Client: What surface does my minibinder cover on the glycyl-radical enzyme activating protein?

Target: MLTGNVFDIQRYTLNDGPGIRTEIFLQGCDLKCPWCHSPDSQSYNGDLAWFPMLCVGIEKCGTCTSSCPNGAIEQGGEIYSKLTKTTLHIPKLDRKKCNTCGDCAKVCYPKAFYLTCRQMSVDEIMEIIKKDMRYYHTTNGGVTLSGGEPMVQSDFTAAILKECKSLCLHTALDTTGFVSWSEYEKVIDYVDLFLFDLKCMSSDRSEELVGVPNELILENAKRLAKIGKKIQIRYPIIPTLNDQKENLVATASFCRDLGDAVTVIQLLPYHRLGTVKYERIGKDYTLGELEPMSDIQAEEYAKIFHSYGLKTIVG

Starting binder: MKYSEEDLKVLKKYIKILKDSGGDLKVAIKLLMELKQRTPNEELINMMVDYIVLLIYGVKIKR

Folding the sequences together gives this model.
């Protein structure tokens, strides 16, 4: 039975492809975007999350303090509870000792400790997808595979897409583009729409910002267009990092040259909504002082793409 | 009753906002996300989704 690591499933989505969709978020990504809204998706095997505000206190529970085979869960943590007007004693997590086995998560009934992803079979995924068939058919919707980079788990991704096509569902793949062409070949026949990230048109700058050069990404976009696949371009616009006019113009020119394959360019303004996830998995958020982009600013950038004749949406 | 009178008031408010927007997709996305965060109640969420399908996609879903 084919399985994969899944960190989220969102039903009734409207923003990641046409119609009403179920969106499956798969674990793993080779990019290191500092603005990532799902930092818990970047590791290949997931993380142990610690959200101490949900802990009921060692005195009331305490089960996790004896659960860790590596001694990573220690006493000595404290949190003030406004409900009881007292300081609760809570565990401390030593992430240097933690191997992410999840034994503490299994016994933490308040879910203050939890694993960020779980292993699921294709059949389990398909059972969830099938709950909303009426919404897909009436809206020309379907399924979007997203996450970090779904093609990190390319056999699992292909199996889900193939099953979705057997049910006559629209399929979308939300991808970074940093994937060998041979991996894309596994899914080409099963994807109706590529949601494709273009973040930085200078290769040196791309490597500085997201950890990889852009040549493979750009070549893959060209190949997808050449073989007749439909592409929705996603441009996350991060002030000071990739919003220079040269980058906007180069992106617009590139997308125009891809031709009718580009159905729309979606500008994704920077925001901070995912920053709490970094703390829960013990990572630093390096953009903490960067101001969010307003919709007005994003609409000004959209004018550049409109001037190239490109259908463009914000958010 | 599978949902409260207060839940129904919230749903009616969201439906009015969406109707007043002329069925704007961005408004629908925001309101549906807010409803999903407010309640795990699938019946209430499906009522909102059914209305979105009717107003934006022009199809009445039979319940």
């Amino acid at each position: 039975m084919l399985t994969g690591n899944v960190f989220d499933i969102q039903r009734y989505t409207l923003n990641d492809g046409p119609g009403i969709r179920t969106e499956i978020f798969l674990q793993g990504c080779d990019l290191k975007c500092p603005w990532c809204h799902s930092p818990d998706s970047q590791s290949y095997n997931g993380d142990l999350a610690w959200f101490p505000m949900l802990c009921v206190g060692i005195e009331k529970c305490g089960t996790c303090t004896s659960s860790c085979p590596n001694g990573a869960i220690e006493q000595g943590g404290e949190i003030y509870s406004k409900l009881t007007k007292t300081t609760l004693h809570i565990p401390k997590l030593d992430r240097k000792k933690c191997n992410t086995c999840g034994d503490c998560a299994k016994v933490c009934y308040p879910k203050a400790f939890y694993l960020t992803c779980r292993q699921m079979s294709v059949d389990e995924i398909m059972e969830i997808i099938k709950k909303d068939m009426r919404y897909y058919h009436t809206t020309n919707g379907g399924v979007t595979l997203s996450g970090g980079e779904p093609m990190v788990q390319s056999d699992f991704t292909a199996a889900i897409l193939k099953e979705c096509k057997s049910l006559c569902l629209h399929t979308a793949l939300d991808t970074t583009g940093f994937v060998s062409w041979s991996e894309y070949e596994k899914v080409i026949d099963y994807v109706d729409l590529f949601l494709f990230d273009l973040k930085c048109m200078s290769s040196d700058r791309s490597e500085e910002l997201v950890g990889v050069p852009n040549e493979l990404i750009l070549e893959n976009a060209k190949r997808l267009a050449k073989i007749g696949k439909k592409i929705q371009i996603r441009y996350p616009i991060i002030p000071t990092l990739n919003d220079q006019k040269e980058n906007l113009v180069a992106t617009a020119s590139f997308c125009r040259d891809l031709g009718d394959a580009v159905t729309v360019i979606q500008l994704l303004p920077y925001h901070r909504l995912g920053t709490v996830k970094y703390e829960r998995i013990g990572k630093d958020y390096t953009l903490g002082e960067l101001e969010p982009m307003s919709d007005i600013q994003a609409e000004e950038y959209a004018k550049i793409f409109h001037s190239y004749g490109l259908k463009t949406i914000v958010g | 009753m599978k949902y409260s009178e207060e839940d129904l008031k919230v749903l009616k408010k969201y439906i009015k906002i969406l109707k007043d927007s002329g069925g704007d997709l961005k408004v629908a996305i925001k309101l549906l996300m807010e409803l999903k965060q407010r309640t795990p109640n699938e019946e209430l969420i499906n009522m909102m989704v059914d209305y979105i399908v009717l107003l934006i996609y022009g199809v009445k879903i039979k319940r």

Consultant: Mainly a strand and loop bearing the target's Arg11, Tyr12, Leu14, Asn15 and Gly19, and a helix bearing its Tyr135, Thr138 and Thr139. The binder meets them with helices 2 and 3 and its tail. All structures and outcomes here are computed, with no experimental confirmation.

Client: Is the L25Q+I29P+L32T+E42G variant a stronger binder?

Consultant: No, it's predicted to be far weaker. The original residues cover target Leu14, Asn15 and Tyr12 and form a salt bridge with Arg11. The variant has no reliable placement. Proline may disrupt helix 2, but no substitution can be blamed individually.

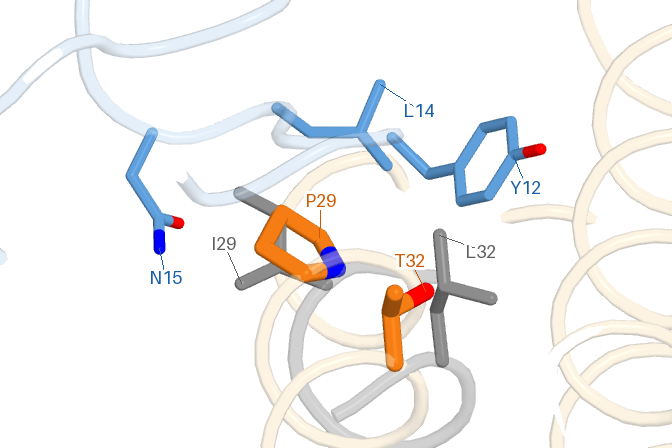
I29P and L32T near target Tyr12, Leu14 and Asn15, with old side chains gray, new ones orange and target residues blue. Here and below, any dashes link polar atoms that lie close in one sampled model; only those that persist from model to model count as bonds in the text.

Client: Does L32H+I45F+N46L+I52F compromise recognition of the target?

Consultant: Yes, predicted recognition suffers badly. Binder Leu32, Ile45 and Asn46 gather around target Tyr12, while binder Ile52 meets target Leu14. Leucine cannot make asparagine's side-chain hydrogen bond, and the new rings may crowd the interface, though no dependable complex emerges to confirm it.

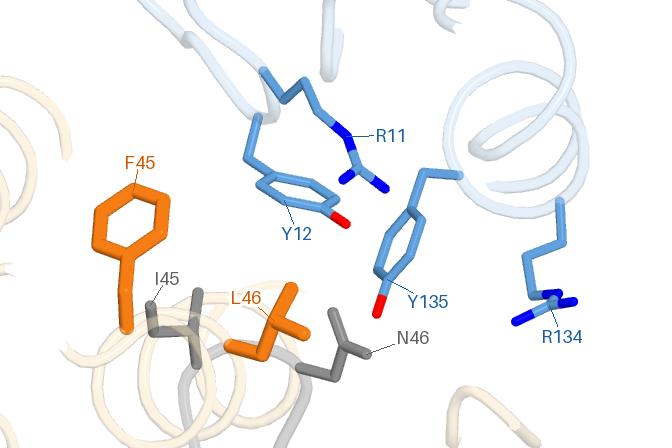
N46L and I45F with target Arg11, Tyr12, Arg134 and Tyr135.

Client: Would K26L+E42L+I52F+V59S be considered affinity-maturing?

Consultant: No, it sharply erodes predicted affinity, leaving the docking uncertain. Leucines can reproduce neither binder Lys26's hydrogen bond to the target's Val314 backbone nor binder Glu42's salt bridge to target Arg11. Packing against target Leu14 and Thr138 may suffer too.

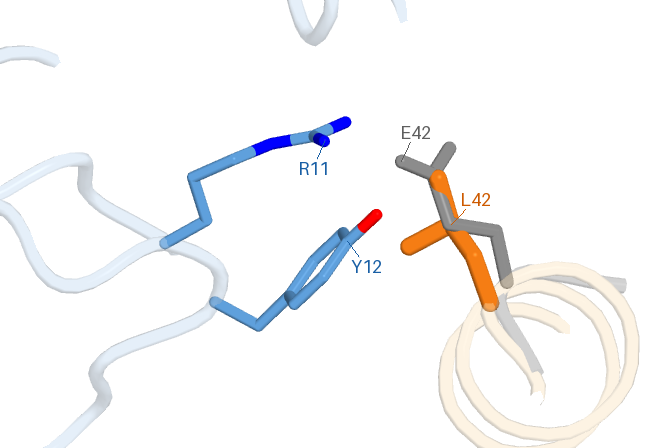
E42L, overlaid on the earlier design's pose, with target Arg11 and Tyr12.

Client: True or false: Y57A strengthens binding.

Consultant: False; modelled binding gets much weaker. Binder Tyr57, on helix 3, rests against target Gly19 and Thr139. With alanine no convincing arrangement appears, suggesting that the ring supplies coverage a methyl group cannot.

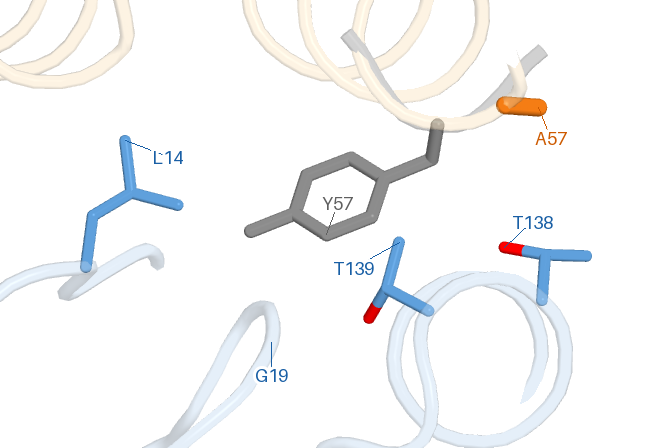
Y57A, overlaid on the earlier design's pose, with target Leu14, Gly19, Thr138 and Thr139.

Client: Is L32F an improvement or a regression?

Consultant: A large predicted regression. Binder Leu32, on helix 2, lies against target Tyr12. Phenylalanine is also hydrophobic, so size or shape is the likely problem, although the variant's placement is too uncertain to tell.

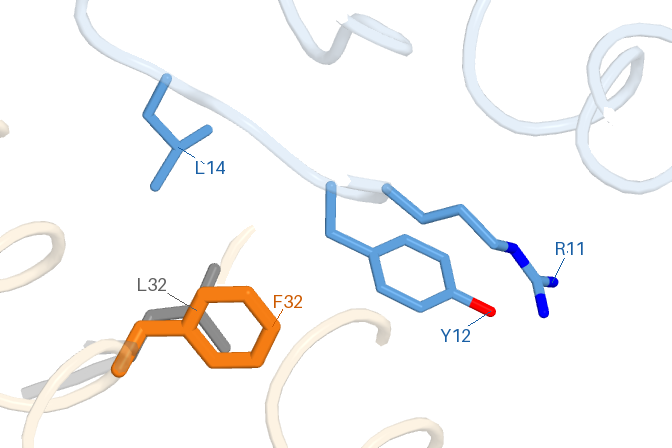
L32F with target Arg11, Tyr12 and Leu14.

Client: I need a binder at least as good as the best design so far, still the original. Does N46Q clear that bar?

Consultant: Yes, it's predicted to surpass it, and it carries forward. On helix 3, binder Asn46 hydrogen-bonds to target Tyr12 and has a backbone hydrogen bond with Tyr135. Glutamine gives up the latter but keeps the Tyr12 bond, leans on that ring and bonds to target Arg134, plausibly through its extra reach. Binder Glu42 also gains a bond to target Tyr12, though binder Arg63 now sits near the similarly charged Arg134.

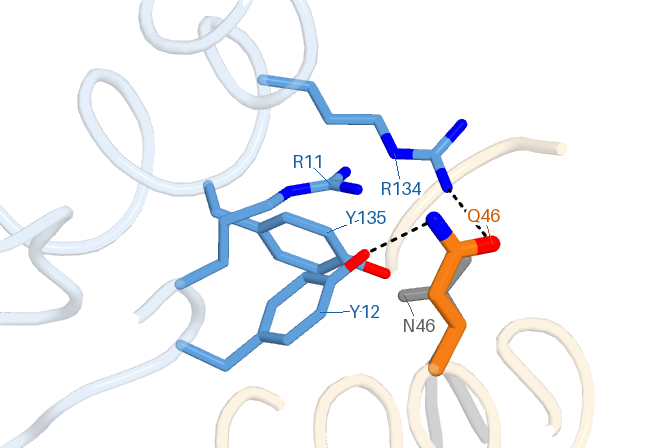
N46Q with target Arg11, Tyr12, Arg134 and Tyr135.

Client: Does adding P40D make a stronger binder?

Consultant: No, it's expected to bind about as well, so it isn't kept. Neither residue at this binder loop position consistently reaches the target.

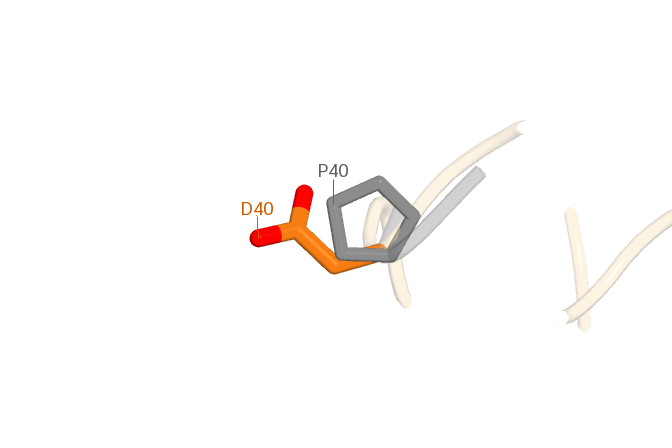
P40D, with no target residue close enough to draw.

Client: Does L25A+L32V+V59P+I61A compromise recognition?

Consultant: Yes, severely in the prediction. Binder position 25 lets go of target Leu14, Val32 only grazes target Tyr12, and positions 59 and 61 leave the target helix. Binder Ile52 also loses target Leu14. Binder Asp50 gains a salt bridge to target Arg134 as Gln46 loses its bond there, which apparently cannot offset so much lost hydrophobic contact.

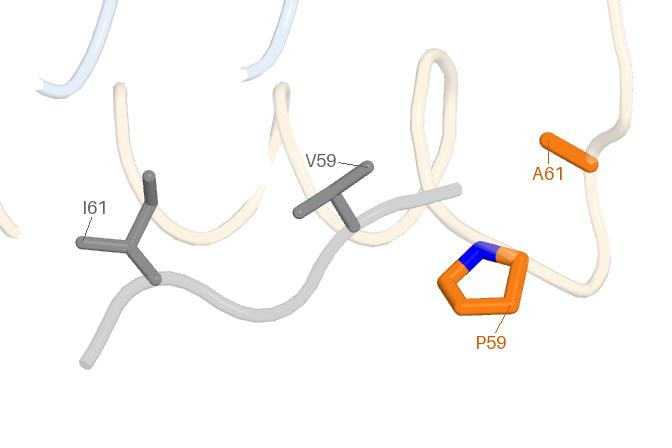
I61A and V59P, with the old binder overlaid on the new pose and no target residue close enough to draw.

Client: Would L32I+K36I+Q46R+Y57Q mature affinity?

Consultant: No, computed affinity falls steeply, with no trustworthy binding geometry. Binder Lys36's bond to the target's Arg11 backbone needs a polar side chain, binder Arg46 might repel target Arg134, and position 57 loses its ring. Any of these could contribute, as could reshaping position 32.

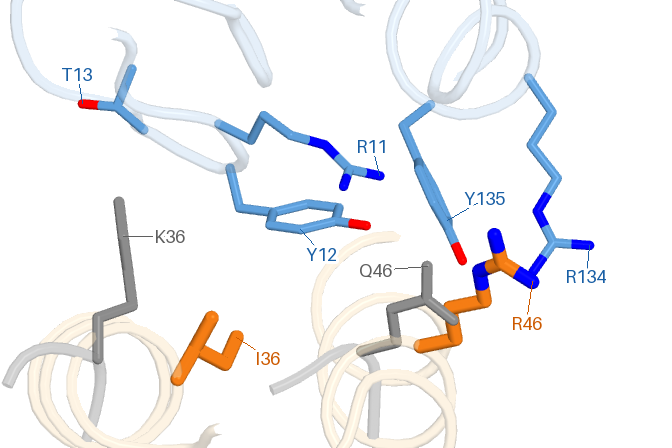
Q46R and K36I with target Arg11, Tyr12, Thr13, Arg134 and Tyr135.

Client: True or false: L25K+D50E+L54K+Y57F strengthens binding.

Consultant: False; predicted binding is essentially unchanged, and the set is dropped. Binder Lys25 still touches target Leu14, presumably through its carbon chain, and position 54 stays off the interface. Binder Phe57 retains target Gly19 and Thr139 and adds Leu14, suggesting the hydroxyl is dispensable. Binder Glu50 gains a salt bridge to target Arg134, but Gln46 loses its bond there, and binder Glu42 nears the target's negative Asp132.

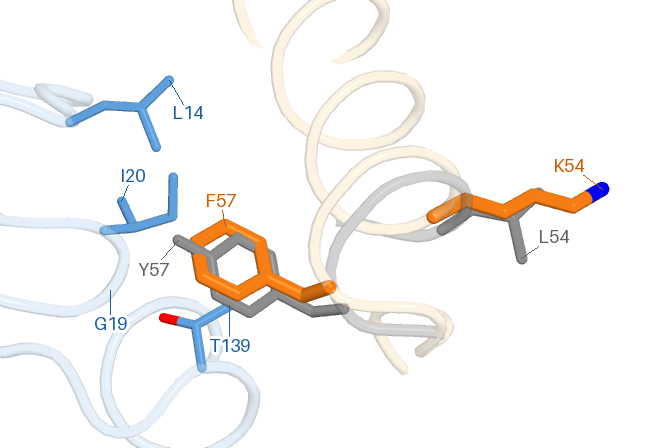
Y57F and L54K with target Leu14, Gly19, Ile20 and Thr139.

Client: Is M33Q an improvement or a regression?

Consultant: Neither; it's predicted to perform on par and isn't adopted. This helix 2 position makes no lasting target contact with either side chain.

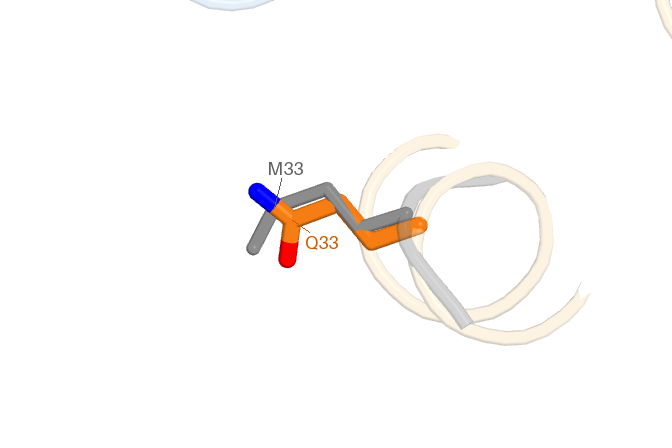
M33Q, with no target residue near enough to show.

Client: Does I15M+D24N+M33Q+I61L at least match the best design so far?

Consultant: Yes, its computed binding is better, and all four substitutions join N46Q. Binder Leu61 covers target Tyr135 and Thr138 as isoleucine does, Gln33 brushes target Asn15, and binder positions 15 and 24 make no regular contact. Target Arg134 gains a salt bridge from binder Asp50 and a backbone hydrogen bond with binder Lys62. Those may explain the gain, but no single substitution can take credit.

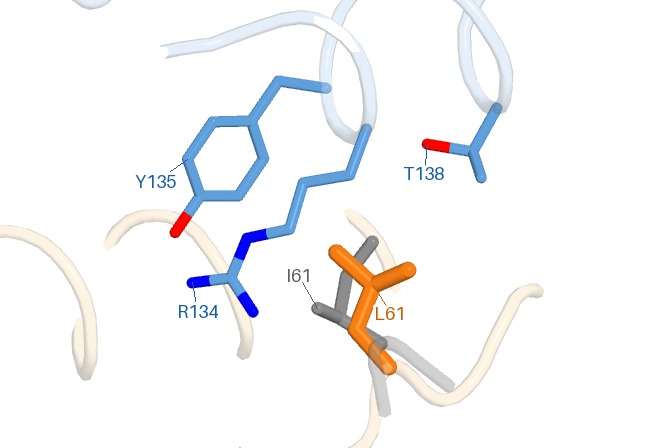
I61L with target Arg134, Tyr135 and Thr138.

Client: Is the Q46D variant a stronger binder?

Consultant: No, it's modelled as far weaker. Aspartate still bonds to target Tyr12 and adds a salt bridge to Arg134 and a backbone bond with Tyr135. However, glutamine's packing against Tyr12 disappears, as do the bonds from binder Glu42 to Tyr12 and binder Lys62 to Arg134. Reach seems to matter more here than complementary charge.

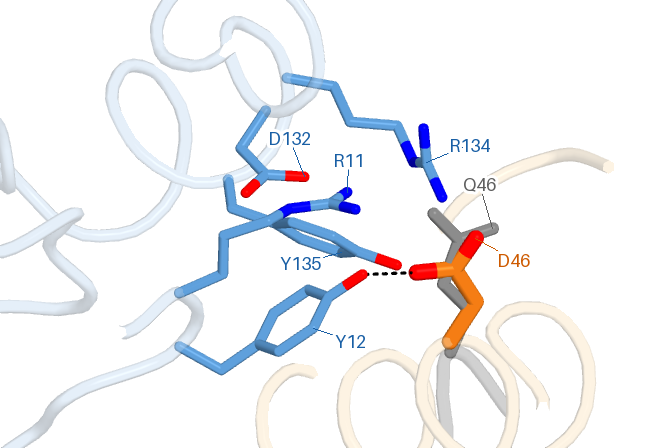
Q46D with target Arg11, Tyr12, Asp132, Arg134 and Tyr135.

Client: Does K26R+E42A+D50S+L61I compromise recognition?

Consultant: Yes, predicted recognition is heavily compromised. Binder Ala42 abandons target Arg11 and Tyr12, while binder Ser50 loses target Arg134 and scarcely reaches Tyr135. Binder Arg26 switches to target Asn15 and Gly315, binder Lys36 picks up target Tyr12, and position 61 keeps its partners. Losing both salt bridges is a plausible cause, though not an isolated one.

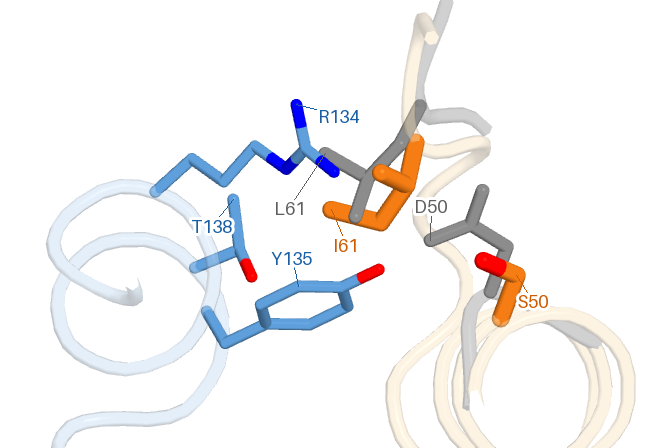
L61I and D50S with target Arg134, Tyr135 and Thr138.

Client: Which design comes out best overall?

Consultant: The one carrying I15M+D24N+M33Q+N46Q+I61L, predicted to bind far better than the start, with a confidently modelled interface.

Final binder: MKYSEEDLKVLKKYMKILKDSGGNLKVAIKLLQELKQRTPNEELIQMMVDYIVLLIYGVKLKR

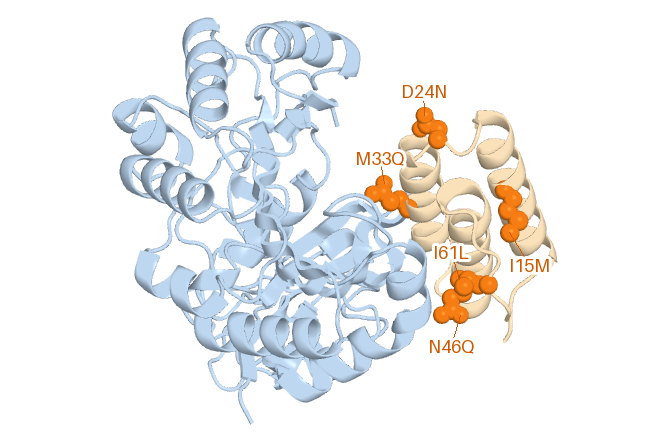
The final complex, target pale blue and binder pale orange, with side chains that differ from the start as orange spheres.

Client: What does this target want from a binder?

Consultant: The predictions favor aliphatic side chains over its exposed hydrophobic groups: binder Leu32, Ile45 and Val49 on target Tyr12; binder Leu25, Ile29 and Ile52 on target Leu14; and binder Val53, Val59 and Leu61 along the target helix. Single substitutions give the clearest preferences: leucine over phenylalanine at binder position 32, glutamine over asparagine or aspartate at 46, and an aromatic ring over alanine at 57.

Less directly, they favor acids at binder positions 42 and 50, facing target Arg11 and Arg134, and lysines at 26 and 36 reaching the target's backbone. They argue against removing those acids, shrinking several hydrophobic contacts together and, probably, putting proline within helix 2.